Designing a nanobody against an SP-RING-type domain-containing protein

Target, a metazoan SP-RING-type domain-containing protein (possibly a single domain of it): KRWFQSNNDDSIQQTGILVSLKCPITFKRIQLPARGADCKHIQCFDLQSYLQLNCDRGTWRCPVCNNSAQLEGLEVDQYIWGILSGVNNNKMEVEEITIDPSANWKAHSRETDEEASLSSF

Starting nanobody, numbered sequentially along its chain: QVQLQESGGGLVQAGGSLRLSCAVSGITVSDYIMYWYRQAPGKQRELVAIITISGLTGYADSAKGRFTISRDNTKNTVYLQMDNLKPEDTAVYYCNALRGYEQYWGQGTQVTVSS

Computed backbone of the complex, before any changes:
Amino acid sequence: KRWFQSNNDDSIQQTGILVSLKCPITFKRIQLPARGADCKHIQCFDLQSYLQLNCDRGTWRCPVCNNSAQLEGLEVDQYIWGILSGVNNNKMEVEEITIDPSANWKAHSRETDEEASLSSF
Amino acid sequence: QVQLQESGGGLVQAGGSLRLSCAVSGITVSDYIMYWYRQAPGKQRELVAIITISGLTGYADSAKGRFTISRDNTKNTVYLQMDNLKPEDTAVYYCNALRGYEQYWGQGTQVTVSS
Repeated sequence: KRWFQSNNDDSIQQTGILVSLKCPITFKRIQLPARGADCKHIQCFDLQSYLQLNCDRGTWRCPVCNNSAQLEGLEVDQYIWGILSGVNNNKMEVEEITIDPSANWKAHSRETDEEASLSSF
Repeated sequence: QVQLQESGGGLVQAGGSLRLSCAVSGITVSDYIMYWYRQAPGKQRELVAIITISGLTGYADSAKGRFTISRDNTKNTVYLQMDNLKPEDTAVYYCNALRGYEQYWGQGTQVTVSS
């Protein structure tokens, strides 16, 4: 039940979930992926962006789930951080990844200038 | 059981507007992060807009200022208002719901913008 329904009748859902590497606050690539200790979602936000959002009169609530995400409870997601570090070190233009139930991941590249099939689901 | 059904696509002249709807059943949209993605022929799928559980919205640079995502919890529906459309906006648009490790996709609606 953790895996998603198939798309329409012409496509097959991948066996993993699609996760964005963009911060929901800034819509830019996450540099240091964070969540609050009580967050129950794989989507991370960028730590620095979250701190800037809250440094003046912030409510310290997760921008994804709205649970309390106080400074002392913030956690850096080591798994996503490893992926982002690899993407950054290899200068890959990757905005999305697919993560399967075994925690393996696959990047979805944007770099092609050739025509490609639309139906890869 | 869970269904996300996009509608509102079609053919429109450049500069025109369309409003996409994602009618959702089987889940409550306010419990999920809701996304709009699009995919044009020969291109990688692109995230266009997000509305988080907390109601925070975000947009790709290509859409900012022209597109507005919104959510109507009483109709369990998410919208994408698209204004000042350009031929580059031509694509199939998909809504997506994500919570934890649950992810659901709609079937997509075609948007074609002619010059």

All structures and outcomes here are computed predictions, not measurements.

1. The replacements Y35W and G100P are made in the starting nanobody, our initial working design. Y35, in CDR1, hydrogen-bonds to target Q43, while G100, in CDR3, grazes target I17, K40, H41 and I42. The predicted result is a large regression from the working design. The variant has no reliable placement on the target. Tryptophan is bulkier and lacks tyrosine's hydroxyl, and proline restricts a backbone that glycine leaves free, so either could be responsible.

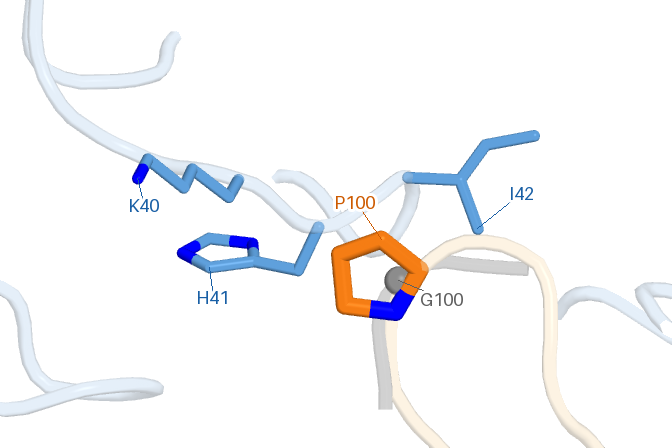
G100P laid onto the earlier design's pose near target K40, H41 and I42, with the old side chain gray, the new one orange and target residues blue. Throughout, dashed lines are the polar contacts of just the one model drawn; the description keeps to bonds found in a majority of the models.

2. Y35R is paired with T52I. Y35 has its hydrogen bond to target Q43, and T52, in CDR2, lies against target P63 and V64 and hydrogen-bonds to the P63 backbone. In the prediction, the pair seems to hurt binding badly. No dependable pose emerges. Arginine puts a flexible, charged chain in place of a rigid ring, and isoleucine lacks threonine's hydroxyl, but their effects cannot be separated.

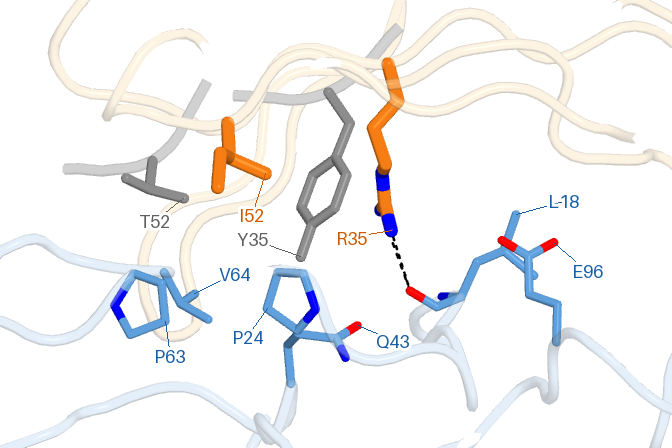
T52I and Y35R, with target L18, P24, Q43, P63, V64 and E96.

3. I50L and T52V both fall in CDR2. I50 rests on target F27, and T52 hydrogen-bonds to the backbone of target P63. The predicted affinity trails that of the working design by a wide margin, and the pose is uncertain. Valine has nearly threonine's shape but cannot make its hydrogen bond, which may matter in this design. Leucine's different branching could also spoil the fit against F27.

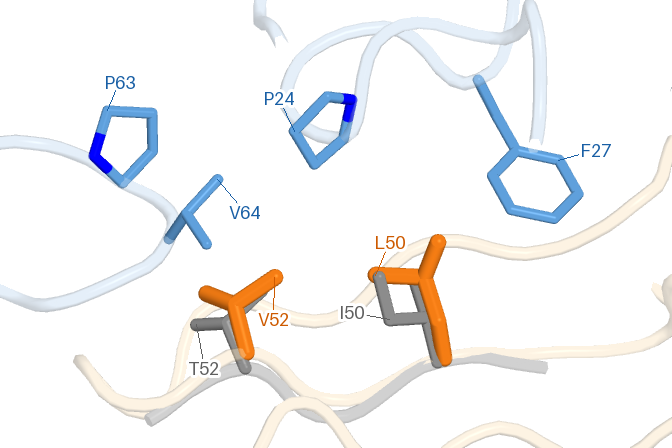
T52V and I50L, with target P24, F27, P63 and V64.

4. Q103L is made alone. Q103, in CDR3, lies along I17 and L18 on a target strand and hydrogen-bonds to the L18 backbone. As for this replacement, the binder is predicted to end up binding far worse. It finds no convincing position on the target. Leucine might seem suited to such hydrophobic neighbours, but a strand also offers polar backbone groups, and the glutamine amide probably anchors CDR3 to them.

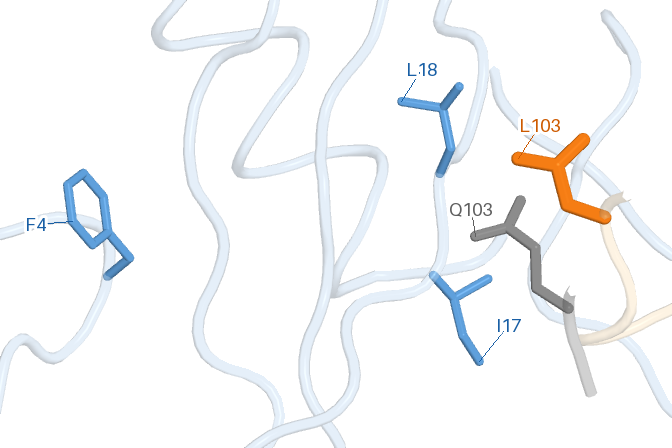
Q103L, with target F4, I17 and L18.

5. G58A is combined with G100P. G58, in CDR2, only brushes target F27, and G100 sits loosely beside target I17 and the K40 to I42 loop. Following these replacements, predicted binding is greatly reduced. There is no trustworthy pose to inspect. Proline at binder position 100 has now appeared in two poor variants, which makes it the likelier suspect without clearing the alanine.

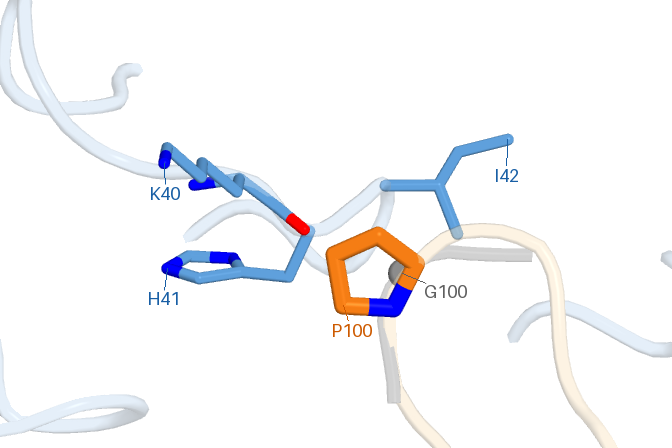
G100P laid onto the earlier design's pose, with target K40, H41 and I42.

6. G58S is combined with L98M. G58 brushes target F27, and L98, in CDR3, has no consistent contact. This variant is predicted to bind far better, and it becomes the working design. S58 hydrogen-bonds to the backbone of target P24 and leans on F27, while M98 lightly touches target I17, L18, V19 and I42. The pose shifts: binder Q44 meets target R110, and binder Y101 leaves target I17 and I42. A small hydroxyl reaching a backbone carbonyl is a plausible source of the gain, though neither replacement is tested alone.

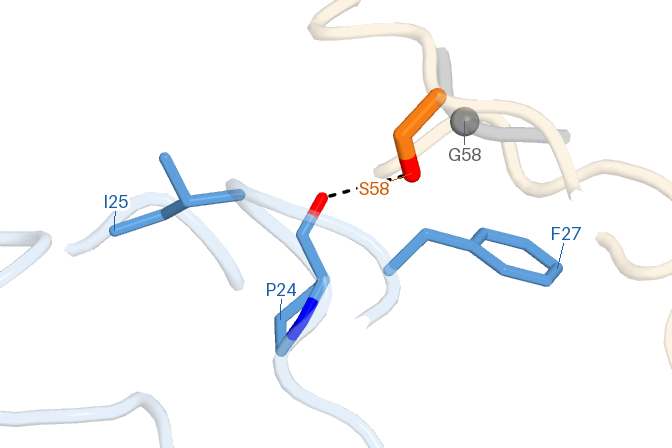
G58S, with target P24, I25 and F27.

7. Next come Y35H and Y59L. Y35 still hydrogen-bonds to target Q43, and Y59, in CDR2, skims target F27. Against the target, the modelled outcome is a large step back from the working design. H35 makes no lasting contact, L59 skims F27 as before, and binder M98 now reaches Q43. Histidine can form hydrogen bonds, but it is probably too short to stand in for tyrosine here. Y59L may contribute as well.

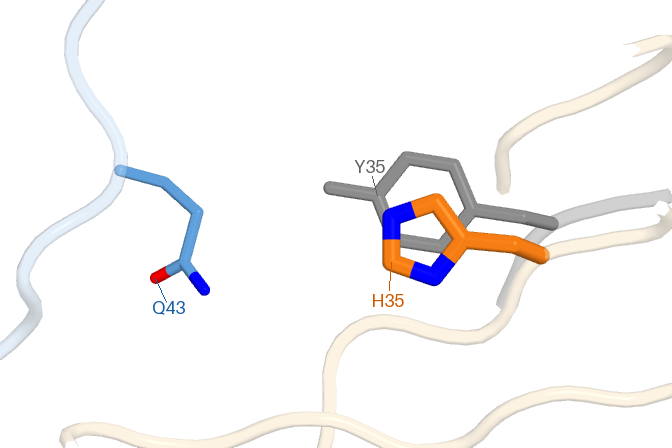
Y35H, with target Q43.

8. L56V shortens a CDR2 side chain that rests on target I25. The replacement seems binding-neutral in the prediction, so the working design keeps L56. The valine lies against target P63 instead. Trading one small nonpolar contact for another apparently changes little.

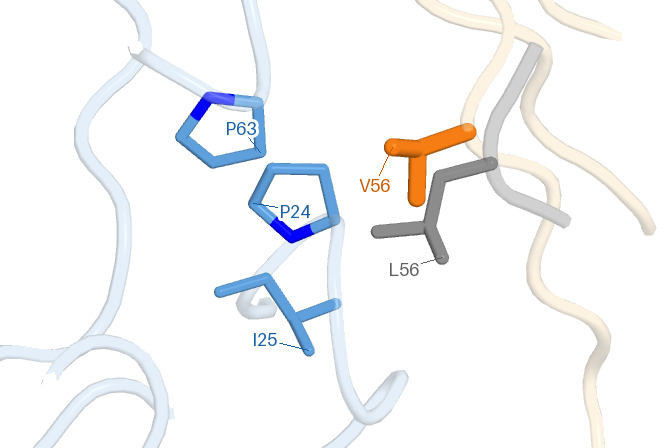
L56V, with target P24, I25 and P63.

9. Q103R and Y104H change neighbours in CDR3. Q103 contacts target I17 and L18 and bonds to the L18 backbone, whereas Y104 has no regular contact in the working design. The expected affinity falls far below that of the working design, with no credible pose. Arginine can donate hydrogen bonds, but its length and charge may fit this strand poorly. That agrees with the sensitivity seen for Q103L, although Y104H could share the blame.

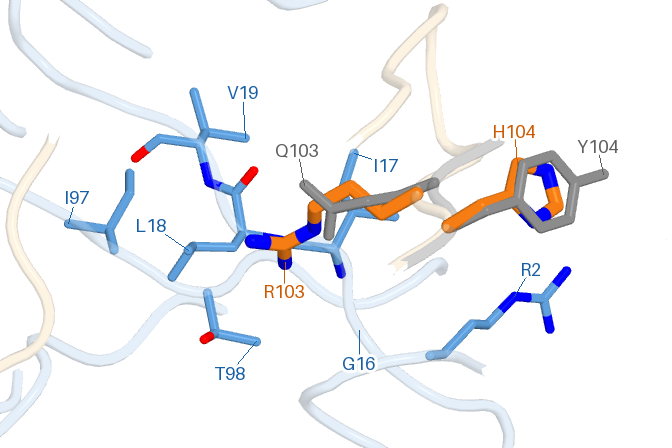
Q103R and Y104H laid onto the earlier design's pose, with target residues including G16, I17, L18 and V19.

10. Y35F is paired with Y59H. Y35 bonds to target Q43, and Y59 makes only glancing contact with target F27. With this pair, the binder is predicted to end up binding much worse. F35 merely grazes Q43, H59 stays at the edge of F27, and binder Y101 regains target I42. Phenylalanine is tyrosine without the hydroxyl, so the lost hydrogen bond is the natural explanation, though position 59 has again changed alongside it.

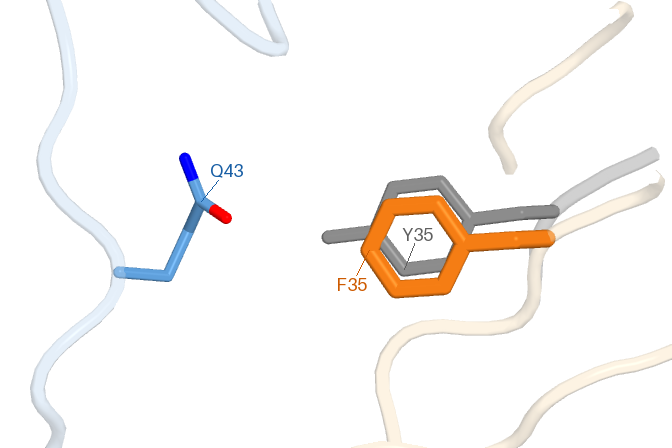
Y35F, with target Q43.

11. S54G and M98A both trim side chains. S54, in CDR2, hydrogen-bonds to the backbone of target P63 and touches target N66, while M98 lies lightly against target I17, L18, V19 and I42. After these replacements, computed binding is sharply reduced. The binder's placement becomes uncertain. Removing material at two sites may leave gaps, and glycine may loosen CDR2, but the loss cannot be assigned to either site.

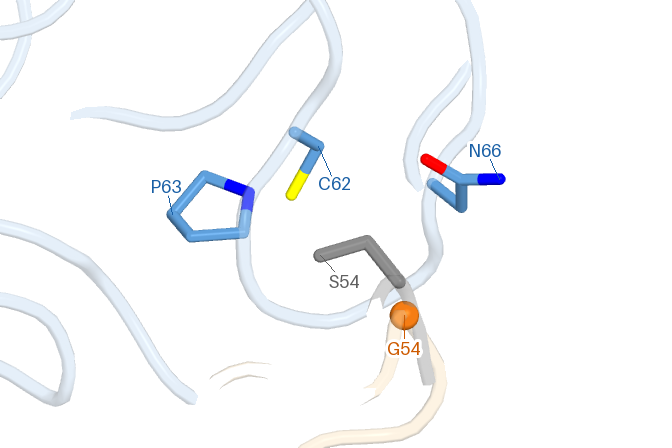
S54G, with target C62, P63 and N66.

12. S54W comes with Y59M. S54 bonds to the backbone of target P63 and touches N66, and Y59 skims target F27. This variant is predicted to bind worse and is dropped. W54 spreads over target L53, R61, C62 and P63 and hydrogen-bonds to N66 and the C62 backbone, while M59 still skims F27. The pose shifts, and binder T52 and I53 lose their hydrogen bonds to the backbone of target P63 and V64, respectively. The large ring may win its contacts at its neighbours' expense, although Y59M could also be costly.

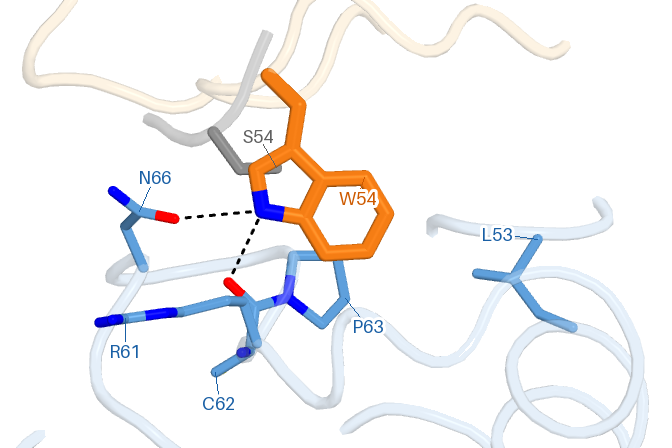
S54W, with target L53, R61, C62, P63 and N66.

13. S54I is made alone, replacing the serine that bonds to the backbone of target P63 and touches N66. The predicted result is an improvement on the working design, and I54 is carried forward. Isoleucine lies against P63 and N66, and the pose shifts. Binder T52 loses its bond to P63 but gains contact with target P24, and binder I53 moves its backbone hydrogen bond from target V64 to P63. Binder Q44 bonds to the backbone of target R110, while binder I33 leaves target Q43. The serine hydroxyl is therefore dispensable, and a medium-sized nonpolar side chain seems to suit the proline ring.

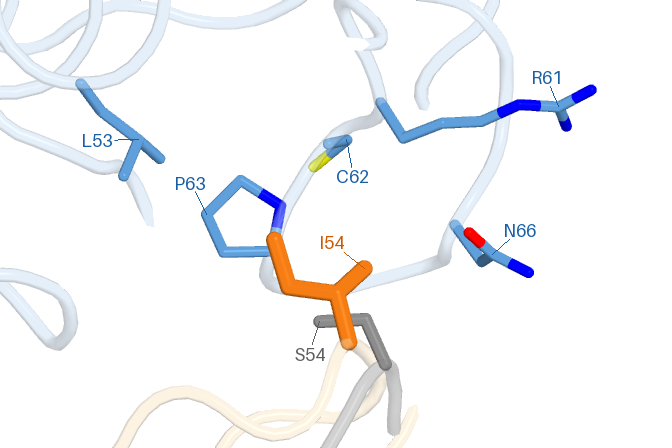
S54I, with target L53, R61, C62, P63 and N66.

14. G100K and Y101I alter CDR3. G100 grazes target K40, H41 and I42, and Y101 now rests on H41 and I42. The modelling suggests that the pair hurts binding severely. K100 lies against target K40 and makes a backbone-to-backbone hydrogen bond with I42, while I101 contacts target W3, F4 and I17 instead of H41 and I42. Placing lysine beside lysine may be unfavorable, as may giving up the tyrosine's contacts.

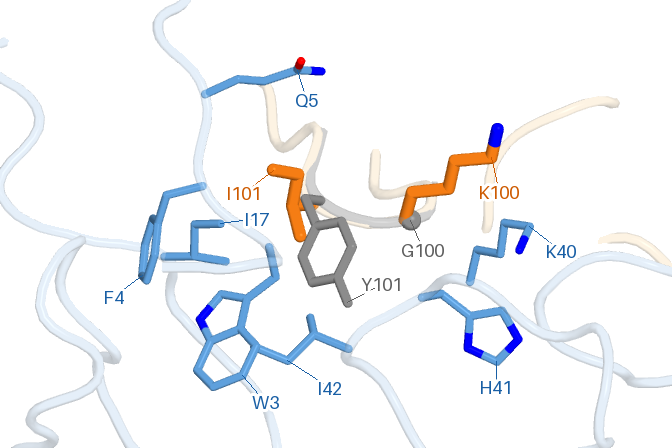
Y101I and G100K, with target W3, F4, Q5, I17, K40, H41 and I42.

15. Y35F is paired with L56N. Y35 bonds to target Q43, and L56 now touches L53 on a target helix. The predicted affinity lags far behind that of the working design, and no pose can be trusted. The hydroxyl at binder position 35 is missing again, and a polar asparagine is probably a poor partner for leucine. Either could explain the loss.

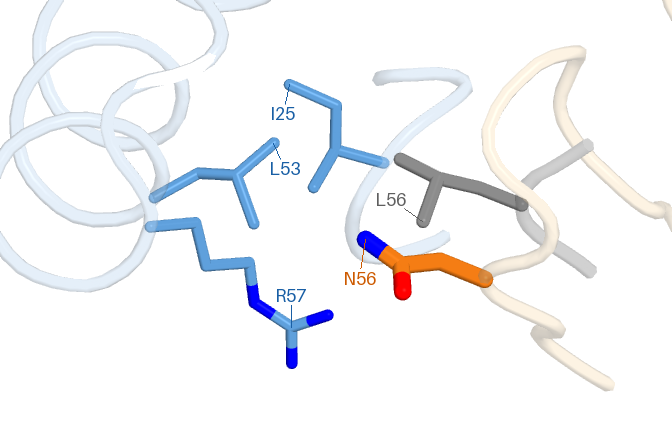
L56N, with target I25, L53 and R57.

16. G100T is made alone, at the glycine that grazes target K40, H41 and I42. As for this variant, it is expected to bind far worse. T100 touches target K40 and hydrogen-bonds to its backbone through both side chain and main chain, while binder L56 loses target L53. The new bonds do not explain the result. Since the proline and lysine variants also fare badly, CDR3 may need glycine's small size or backbone freedom here.

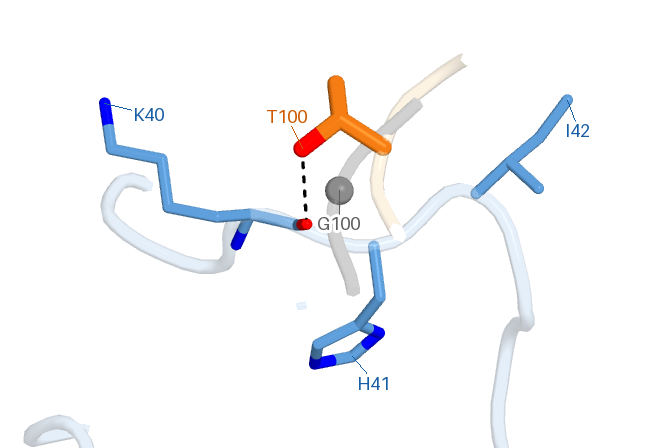
G100T, with target K40, H41 and I42.

17. L56V is combined with E102S. L56 touches target L53, and E102, in CDR3, brushes target W3 and I17. Following these replacements, predicted binding is enhanced, and both enter the working design. V56 contacts target I25 as well as L53, S102 just touches I17, and binder R45 gains contact with target W3. L56V was neutral earlier, but that was before S54I shifted the pose. The gain could come from a better fit for valine, from removing a charge beside hydrophobic residues, or from both.

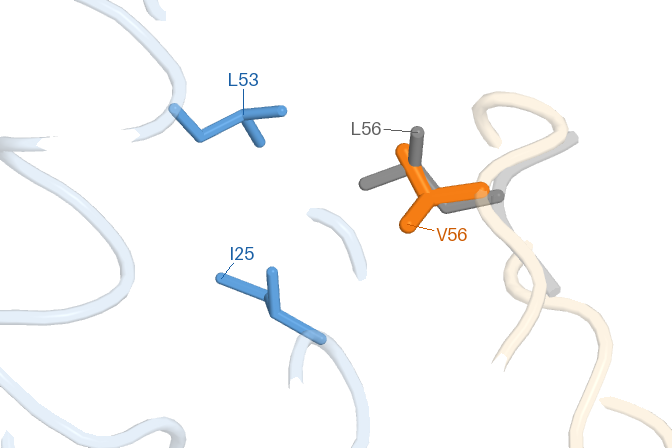
L56V, with target I25 and L53.

The best design overall carries S54I, L56V, G58S, L98M and E102S. It is predicted to bind far better than the starting nanobody, and its interface is modelled with confidence.

Final sequence: QVQLQESGGGLVQAGGSLRLSCAVSGITVSDYIMYWYRQAPGKQRELVAIITIIGVTSYADSAKGRFTISRDNTKNTVYLQMDNLKPEDTAVYYCNAMRGYSQYWGQGTQVTVSS

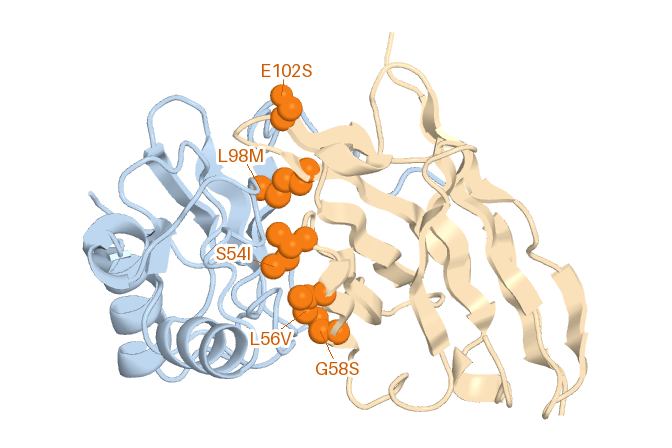
The whole final complex, with the target pale blue, the binder pale orange and side chains that differ from the start as orange spheres.

The predictions favor a CDR2 that covers the target's P24 to F27 and P63 to N66 loops with modestly sized side chains. Binder I50 meets target P24 and F27, T52 meets P24 and P63, I54 rests on P63, and V56 reaches I25 and L53. Binder I53 and S58 add hydrogen bonds to the backbone of target P63 and P24, respectively. Of the CDR2 replacements kept, only S54I shows a benefit on its own.

Elsewhere, the predictions favor precisely placed polar groups: tyrosine at binder position 35 for target Q43, and glutamine at 103 for the backbone of target L18. In CDR3 they also favor glycine at 100 and designs with M98, S102 and Y101, the last lying along target K40 to I42. The framework, never varied, contributes too. Binder Y37, R45 and W105 surround target L18, R45 forms a salt bridge with target E96, L47 covers target F27, and Q44 bonds to the backbone of target S109 and R110.

The clearest changes to avoid are Q103L and G100T, each predicted to be very costly alone. Every variant that replaces binder Y35, T52 or Y59 also scores worse in predicted binding, though always with a second replacement present. Extra contacts are not enough: what the predictions appear to favor is a side chain that fits without disturbing the interactions around it.